The target is a bacterial cytotoxin.

Target sequence: MISRNFIIPKSIQKKLKKFPKEIRAKFYWALGILLKNPSYPSLRHKKIESSEDLWEFSITMNYRAVYKLLNENTVLITNIGTHDIL

Starting minibinder sequence: EERRERRFFEFMYNIGEIAYILAGGNPEDFNEFKRKLRRATTPEEREEVFKEPLRKLRRQLLNDEDDEFVVDMIDDVLDVLDDEGFDKLFEFQ

Predicted starting complex, target first:
Amino acid sequence: MISRNFIIPKSIQKKLKKFPKEIRAKFYWALGILLKNPSYPSLRHKKIESSEDLWEFSITMNYRAVYKLLNENTVLITNIGTHDIL
Amino acid sequence: EERRERRFFEFMYNIGEIAYILAGGNPEDFNEFKRKLRRATTPEEREEVFKEPLRKLRRQLLNDEDDEFVVDMIDDVLDVLDDEGFDKLFEFQ
């Protein structure tokens, strides 16, 4: 079993609760994929050019998440939202 | 149908693995889950194989405030599966 950990701050958990439940479920799925295979095509995983340490991945066509990689093994979710806000 | 089945397996393995890791789940329980899922022959049977361990894990976490996110994750997944089914979950990209 390949293992990576993740941290979802309380503020991000609050944002998630405002999304439709289908989007929340897709976020959990996308996070699981990210932890195992960041190159999975639907993630459209990429580094954010304006920041040295931030990455983003797609939850759906319209929703994206931003994270920072801690200690080589931990994904810290720093933001989630629609493409226009991020 | 083949695409639906593959996405179903990917979804079930990913969510199940995350839930067991976060809750400190027993690795033996996760291996049994994987065996049961591989043995299931219908989509409905596979869905129930997935729901049962999530319900079990959910009950184990009821008294621990530190597991609030995992509890919310399990409840969201179970609600979507019960209300709308697996296909609805994968219509969005």

Every structure and outcome here comes from computational prediction, and none has been tested by experiment.

What happens if the binder's Phe30 goes to Leu and its Phe69 to Trp? In the starting design, our first reference, Phe30 rests on the target's Met1, and Phe69, in helix 4, sits among the target's Phe6, Ile8, Gln13 and Tyr28. Computed binding goes down. The mutant has no reliable pose, so its contacts are unknown. Trp may be too bulky for that site, though either mutation could be responsible.

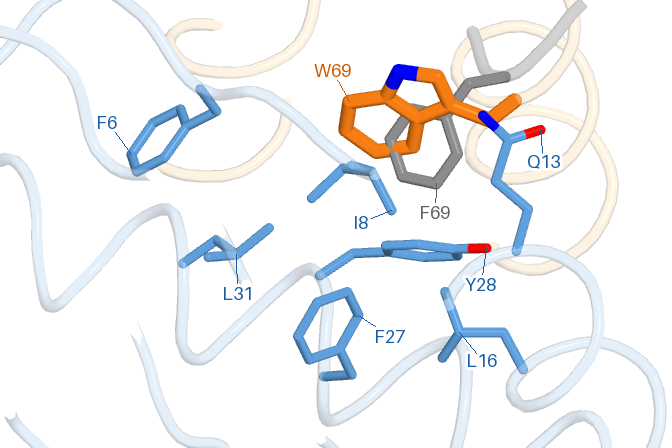
Phe69 to Trp near the target's Phe6, Ile8, Gln13 and Tyr28, with the old side chain in gray, the new one in orange and target residues in blue. The close-ups each come from a single predicted structure, whose polar contacts are dashed; the description keeps to bonds found in a majority of the models.

How about Glu17 to Pro with Leu89 to Ile? Glu17, in helix 1, touches the target's Met1 and forms a salt bridge with its Lys36, while Leu89, in helix 5, meets target Ala25. Predicted affinity is lower, and again the binder cannot be placed with confidence. Proline lacks the backbone NH that a helix uses for hydrogen bonding, so a disturbed helix 1 is one plausible cause.

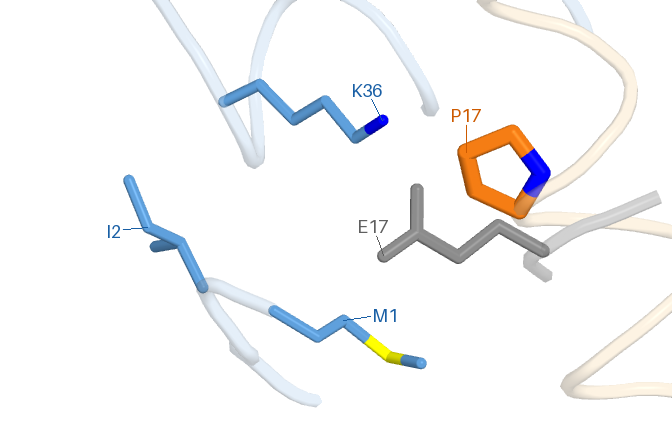
Glu17 to Pro by the target's Met1, Ile2 and Lys36, with the mutant laid onto the earlier design's pose.

Suppose Glu17 goes to Asp, and Asp76 to Leu? Besides Glu17's link to target Lys36, this involves helix 4, where Asp76 makes a salt bridge to the target's Arg24 and a hydrogen bond to its Tyr28. The mutant comes out behind in the prediction. With no trustworthy pose, we can only infer that Asp suits helix 1 poorly, or that Leu fits badly among polar groups.

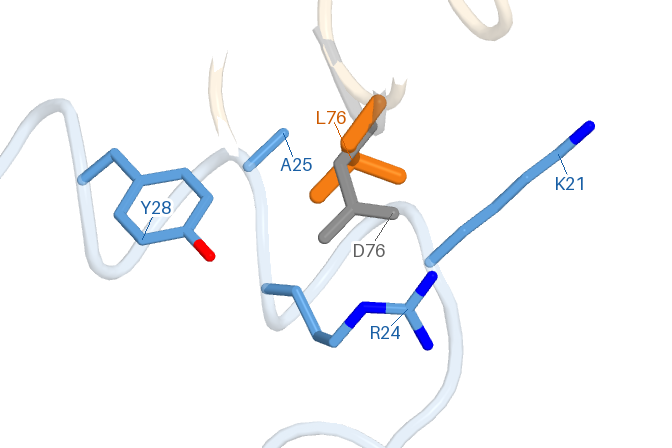
Asp76 to Leu beside the target's Lys21, Arg24, Ala25 and Tyr28.

What do you expect from Glu17 to Val with Glu91 to Arg? Glu17 pairs with the target's Lys36, whereas Glu91, in the binder's tail, has no lasting contact. Computed binding is about unchanged, and the reference stays. Val17 only grazes target Leu35, Arg91 stays free, and the binder's Glu68 loses its salt bridge to target Lys10. The charge at position 17 appears dispensable.

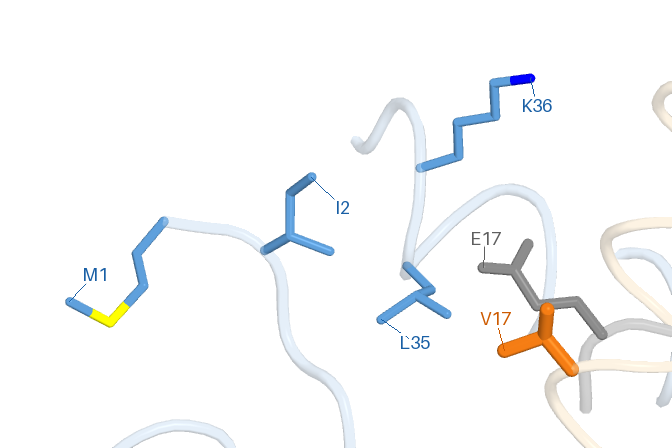
Glu17 to Val near the target's Met1, Ile2, Leu35 and Lys36.

Where do Ile18 to Leu and Phe92 to Asp take us? Ile18, in helix 1, lies against the target's Phe6 and Gly32, and Phe92, in the tail, against its Glu22 and Lys26. Predicted affinity is higher, and this mutant becomes the reference. Leu18 reaches the target's Phe6, Tyr28 and Leu31, the binder's Phe69 also gains Leu31, and Asp92 has no steady partner. Leucine branches farther from the backbone and may fill this hydrophobic patch better, although the two mutations cannot be judged separately.

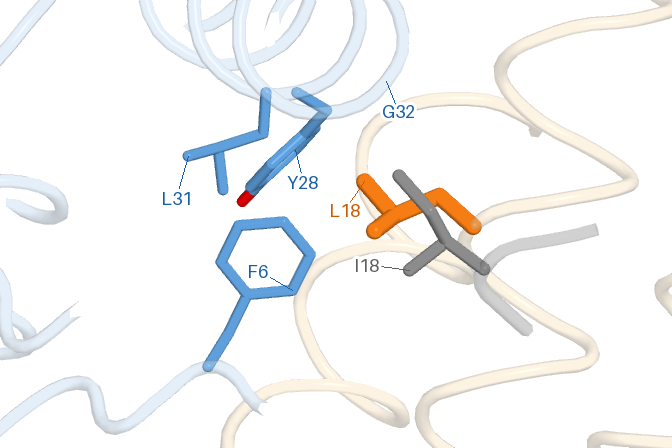
Ile18 to Leu among the target's Phe6, Tyr28, Leu31 and Gly32.

And Phe11 to Glu together with Asp79 to Leu? Phe11, in helix 1, leans on the target's Trp29, and Asp79, in helix 4, just brushes its Lys21. The predicted effect is negative. The binder shifts, with Glu11 meeting target Ile33 and hydrogen bonding to target Tyr40, and Leu79 lying along Lys21. Meanwhile Leu18 leaves the target's Phe6 and Leu31. The new contacts probably cannot repay the disturbed hydrophobic packing.

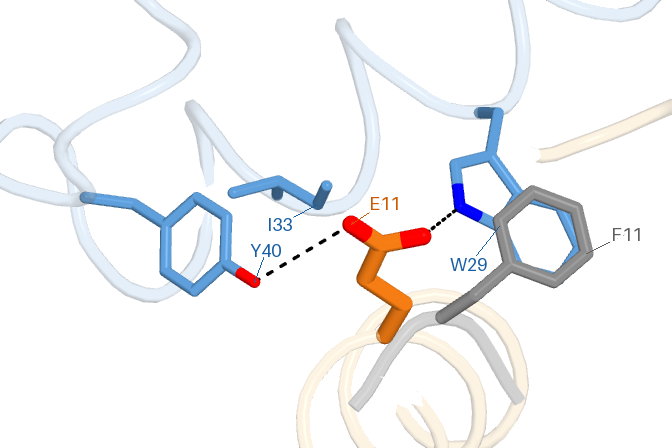
Phe11 to Glu near the target's Trp29, Ile33 and Tyr40, with the old binder laid onto the new pose.

What would Ile21 to His and Asp76 to Ala do? Ile21, in helix 1, touches the target's Leu35, and Asp76 bonds to its Arg24 and Tyr28. The prediction is essentially a tie, so neither mutation is kept. His21 meets target Ile2, Ala76 scarcely reaches the target, and the binder's Glu17 picks up target Met1 and Ile2. Either Asp76's polar bonds matter less than they seem to, or gains along helix 1 offset their loss.

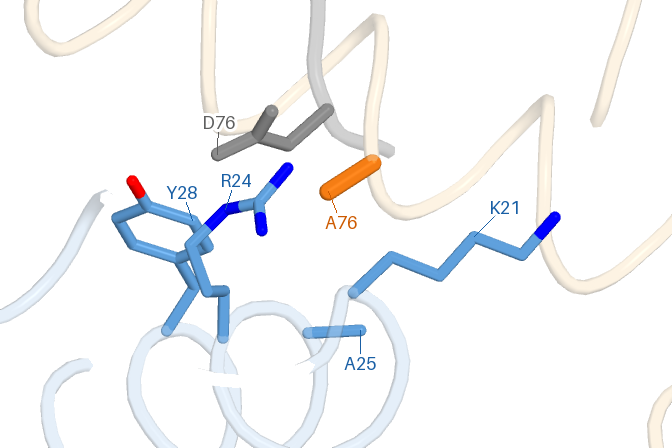
Asp76 to Ala facing the target's Lys21, Arg24, Ala25 and Tyr28.

Now consider Phe69 to Tyr with Glu84 to Asp: which way does it go? Phe69 now contacts the target's Ile8, Gln13, Phe27, Tyr28 and Leu31, while Glu84, in helix 4, lies against the like-charged target Glu22. The pair is computed to be unfavorable. Tyr69 retains only Ile8 and Gln13, and Asp84 remains near Glu22. A hydroxyl is costly to bury without a partner, which may explain the ring's retreat from the hydrophobic residues.

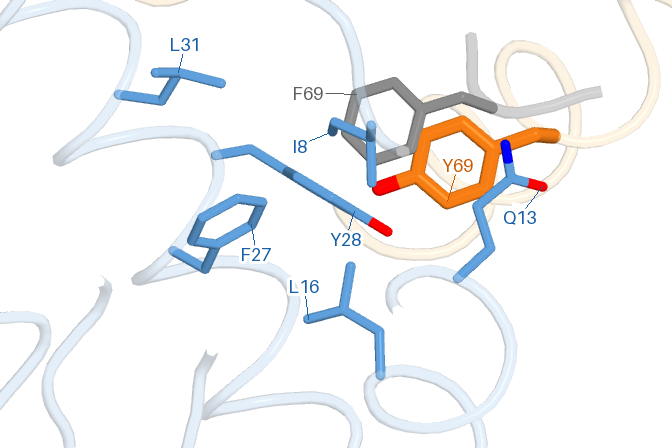
Phe69 to Tyr among the target's Ile8, Gln13, Phe27, Tyr28 and Leu31.

How does the binder respond to Leu22 to Phe and Lys88 to Phe? Leu22, in helix 1, touches the target's Phe6, and Lys88, in helix 5, has no regular partner. Computed binding goes up, giving a new reference. Phe22 keeps the Phe6 contact, while Phe88 settles on the target's Ala25 and Lys26, with a backbone hydrogen bond to the latter. Elsewhere, the binder's Arg7 gains target Trp29. Covering fresh surface with Phe88 is a likely benefit, though Phe22 may contribute too.

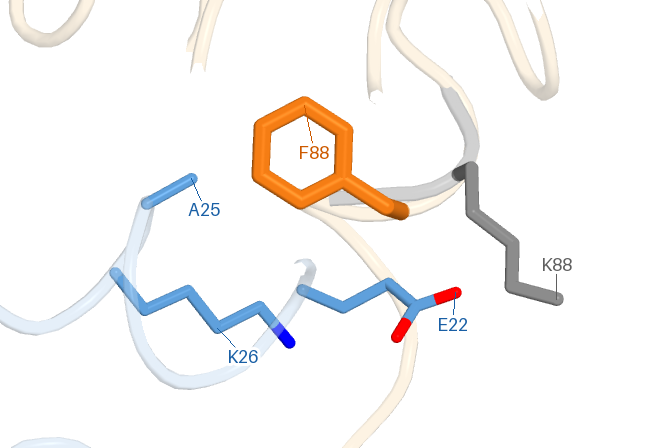
Lys88 to Phe beside the target's Glu22, Ala25 and Lys26.

What follows from Leu18 to Val combined with Phe69 to Tyr? In this reference Leu18 touches the target's Ile2 and Gly32, and Phe69 its Phe6, Ile8, Gln13, Phe27 and Tyr28. Predicted affinity is much lower. The pose moves, Val18 holds only Gly32, and Tyr69 again lets go of Phe27 and Tyr28. A shorter side chain and a more polar ring probably loosen the same hydrophobic region together.

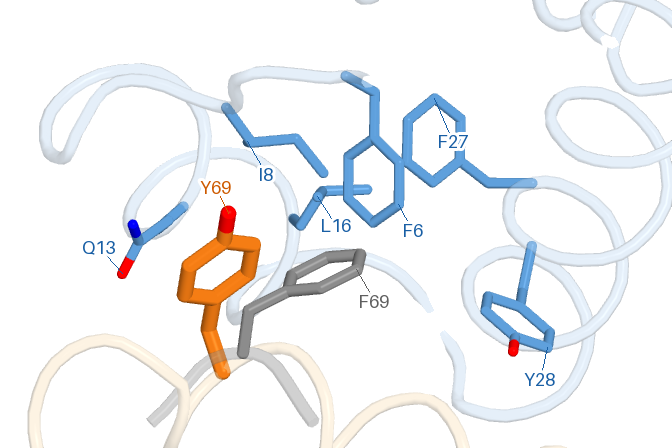
Phe69 to Tyr by the target's Phe6, Ile8, Gln13, Phe27 and Tyr28.

Take Phe69 to His and Glu91 to Lys: what is your guess? Phe69 sits in the same cluster around target Phe27 and Tyr28, and Glu91 now has a backbone hydrogen bond to target Lys26. This mutant falls behind in the prediction. His69 touches only target Phe6, and Lys91 comes away. Larger and more polar rings have now both accompanied losses, suggesting that the site suits the size and nonpolar character of Phe.

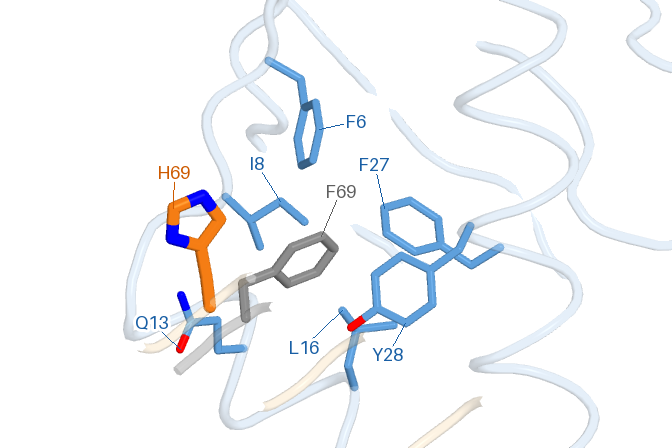
Phe69 to His near the target's Phe6, Ile8, Gln13, Phe27 and Tyr28.

What about Asn14 to Ala with Ile21 to Leu, both in helix 1? Asn14 lies on the target's Trp29 and Gly32 and hydrogen bonds to its Lys36, while Ile21 hardly reaches its Ile2. The predicted effect is positive, and both mutations enter the reference. Ala14 keeps Trp29 and Gly32 without the hydrogen bond, Leu21 meets target Phe6, and Leu18 regains target Leu31. Ala and Leu both favor helices, and a small side chain opposite a glycine may allow a closer fit.

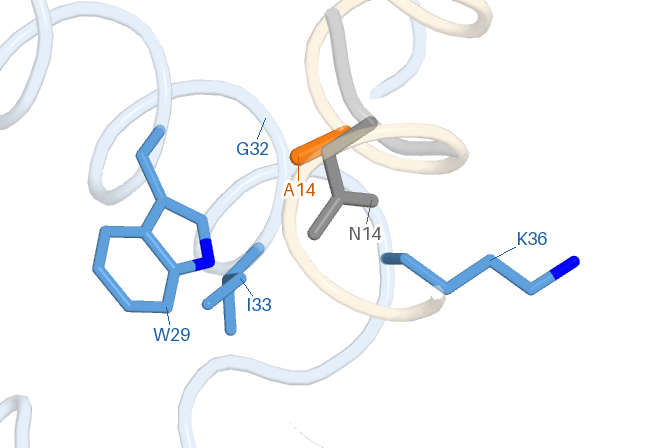
Asn14 to Ala opposite the target's Trp29, Gly32, Ile33 and Lys36.

How do Tyr20 to Ala and Leu89 to Phe fare? Tyr20, in helix 1, makes no consistent target contact, and Leu89 now rests on the target's Trp29. Computed binding goes down. Ala20 stays clear, while Phe89 spreads over the target's Ala25, Lys26 and Trp29, adding a backbone hydrogen bond to Trp29. However, the binder's Arg7 loses Trp29 and its Glu10 loses target Tyr40. The larger ring may gain its contacts by displacing helix 1.

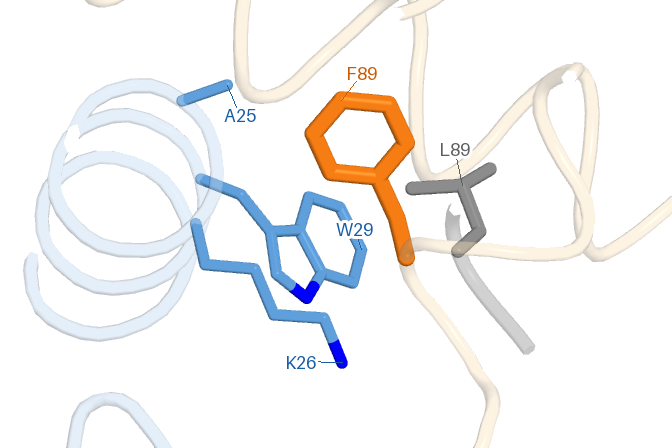
Leu89 to Phe against the target's Ala25, Lys26 and Trp29.

And if Leu89 to Phe is paired with Arg7 to Leu? Both original binder residues lie against the target's Trp29. Here the predicted effect is strongly negative. Phe89 again covers target Ala25, Lys26 and Trp29, but Leu7 finds no stable partner, Glu10 leaves target Tyr40, and Ile15 moves from target Tyr28 to Trp29. A similar rearrangement with a different companion mutation casts suspicion on Phe89.

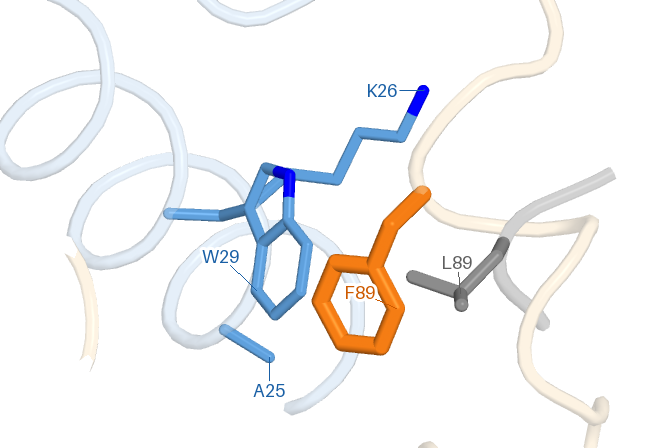
Leu89 to Phe with the target's Ala25, Lys26 and Trp29.

What comes of Phe11 to Ala and Glu68 to Gln? Phe11 contacts the target's Trp29, and Glu68, in helix 4, forms salt bridges with its Lys10 and Lys17. Predicted affinity is lower. Ala11 still touches Trp29, but the binder's Arg7 and Ala14 no longer do, and neutral Gln68 engages neither lysine. Thinner packing, lost charge pairing or both could account for this.

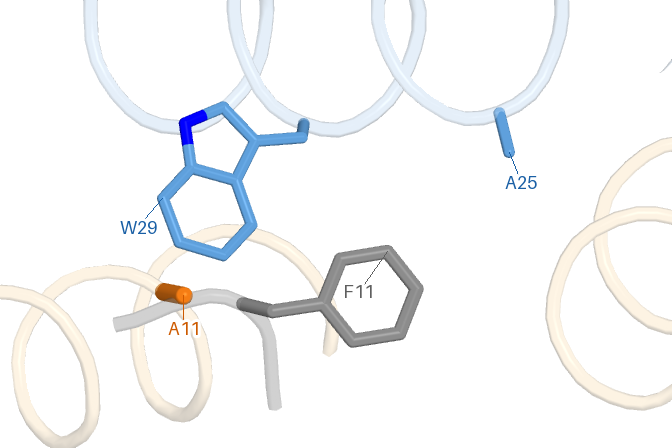
Phe11 to Ala near the target's Ala25 and Trp29.

Which way do Glu17 to Ala and Asp83 to Glu move things? Glu17 by now has no persistent target contact, and Asp83, in helix 4, makes a salt bridge with the target's Lys21. The mutant comes out ahead in the prediction and takes over as the reference. Ala17 nestles against target Ile2, as does the binder's Phe30, and Tyr13 gains target Lys36. Glu83 keeps the salt bridge, despite lying near target Glu22. Removing an idle charge may improve packing, and Glu generally suits a helix better than Asp.

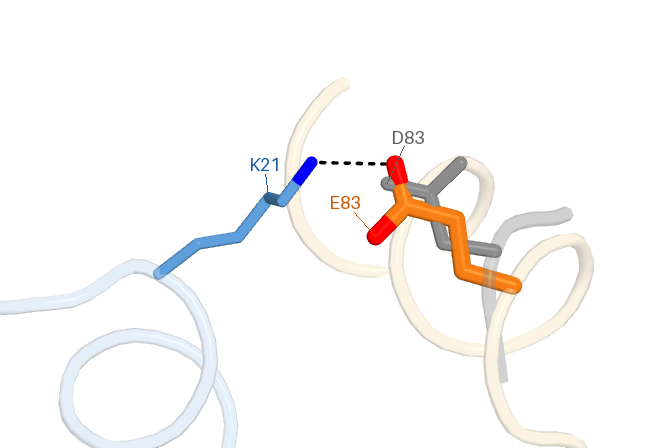
Asp83 to Glu beside the target's Lys21.

What would you predict for Tyr13 to His with Asp72 to Trp? Tyr13, in helix 1, lies along the target's Lys36, and Asp72, in helix 4, pairs with its Lys17. Computed binding drops sharply. His13 only skims Lys36, Trp72 presses on target Gln13 and Lys17, and Glu68 loses its own salt bridge to Lys17. That lysine is left without its acidic partners, which an aromatic ring probably cannot replace.

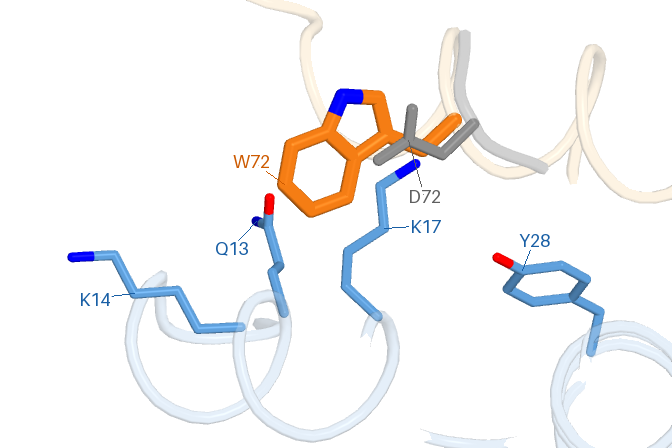
Asp72 to Trp near the target's Gln13, Lys14, Lys17 and Tyr28.

How does Ile15 to Val play out alongside Leu89 to Phe? Ile15, in helix 1, contacts the target's Tyr28, and Leu89 its Trp29. The combination is computed to be highly unfavorable. Val15 touches Trp29 instead of Tyr28, Phe89 covers the same patch as before, and Arg7 and Glu10 lose target Trp29 and Tyr40. Phe89 never appears alone, but every mutant carrying it weakens this end of helix 1, which points to crowding around Trp29.

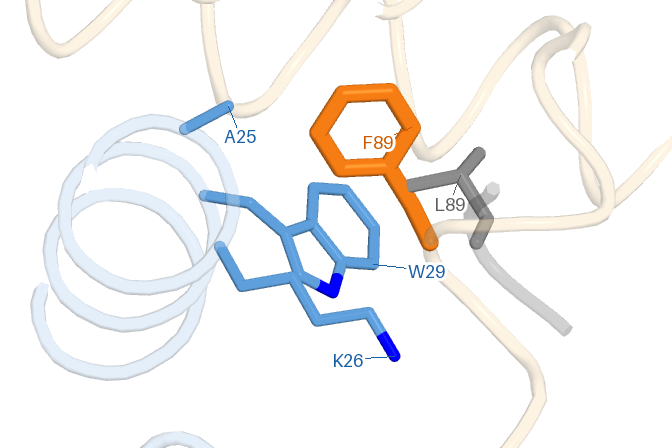
Leu89 to Phe next to the target's Ala25, Lys26 and Trp29.

What is the effect of Pro53 to Asn and Glu84 to Lys? Pro53, in helix 3, does not engage the target, and Glu84 sits close to the like-charged target Glu22. Predicted affinity is lower, so the reference stands. Lys84 lies against Glu22 without forming a salt bridge, Asn53 remains uninvolved, and Glu10 loses target Tyr40. Reversing the charge ought to relieve repulsion, so the local contacts do not explain this result.

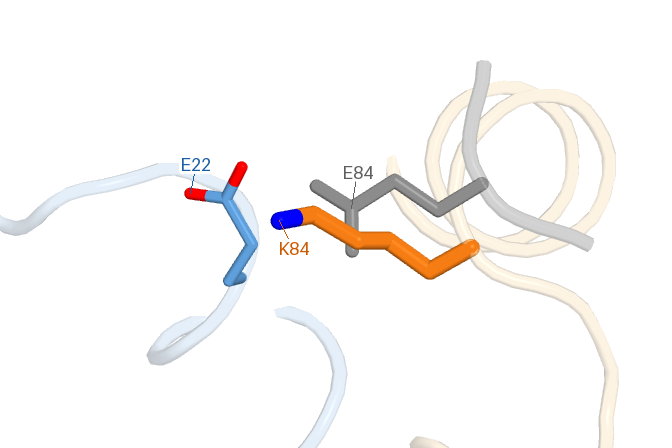
Glu84 to Lys beside the target's Glu22.

The best design overall is therefore the reference reached with Glu17 to Ala and Asp83 to Glu. It also carries Ile18 to Leu, Phe92 to Asp, Leu22 to Phe, Lys88 to Phe, Asn14 to Ala and Ile21 to Leu. It comes out far ahead of the start in the prediction, with a confidently modelled interface.

Final sequence: EERRERRFFEFMYAIGALAYLFAGGNPEDFNEFKRKLRRATTPEEREEVFKEPLRKLRRQLLNDEDDEFVVDMIDDVLDVLDEEGFDFLFEDQ

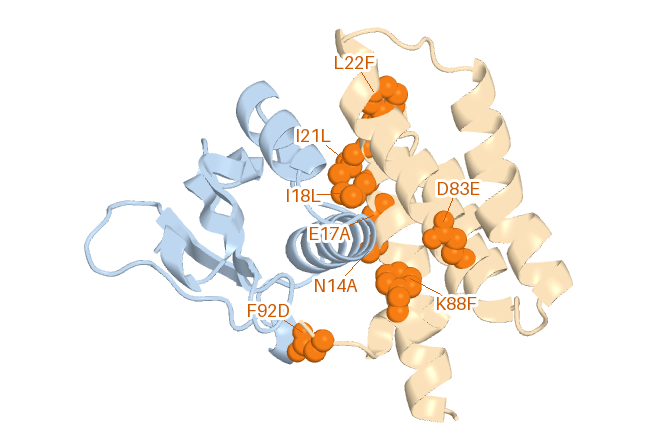
The whole final complex, with the target in pale blue, the binder in pale orange and side chains that differ from the start as orange spheres.

So what does this target want from a binder? Since the mutations came in pairs, each preference is an inference. The predictions favor a hydrophobic center, with the binder's Phe69, Leu18, Leu21 and Ile15 covering the target's Phe6, Phe27, Tyr28 and Leu31. They favor small residues at binder positions 14 and 17, facing target Gly32 and Ile2. Around the target's Trp29 they favor Arg7, Phe11 and Leu89, with Phe88 on the adjoining target Ala25 and Lys26. Along helix 4 they favor acids, with Glu68 and Asp72 facing the target's Lys10 and Lys17, and Asp79 and Glu83 facing its Lys21; Asp76 pairs with target Arg24 but may be less essential.

The predictions argue against larger or polar rings at binder position 69, Val at 15 or 18, Pro in helix 1, Phe at 89, and leaving the target's Lys17 without an acidic partner. A new contact seems to pay only when the surrounding interface stays largely in place.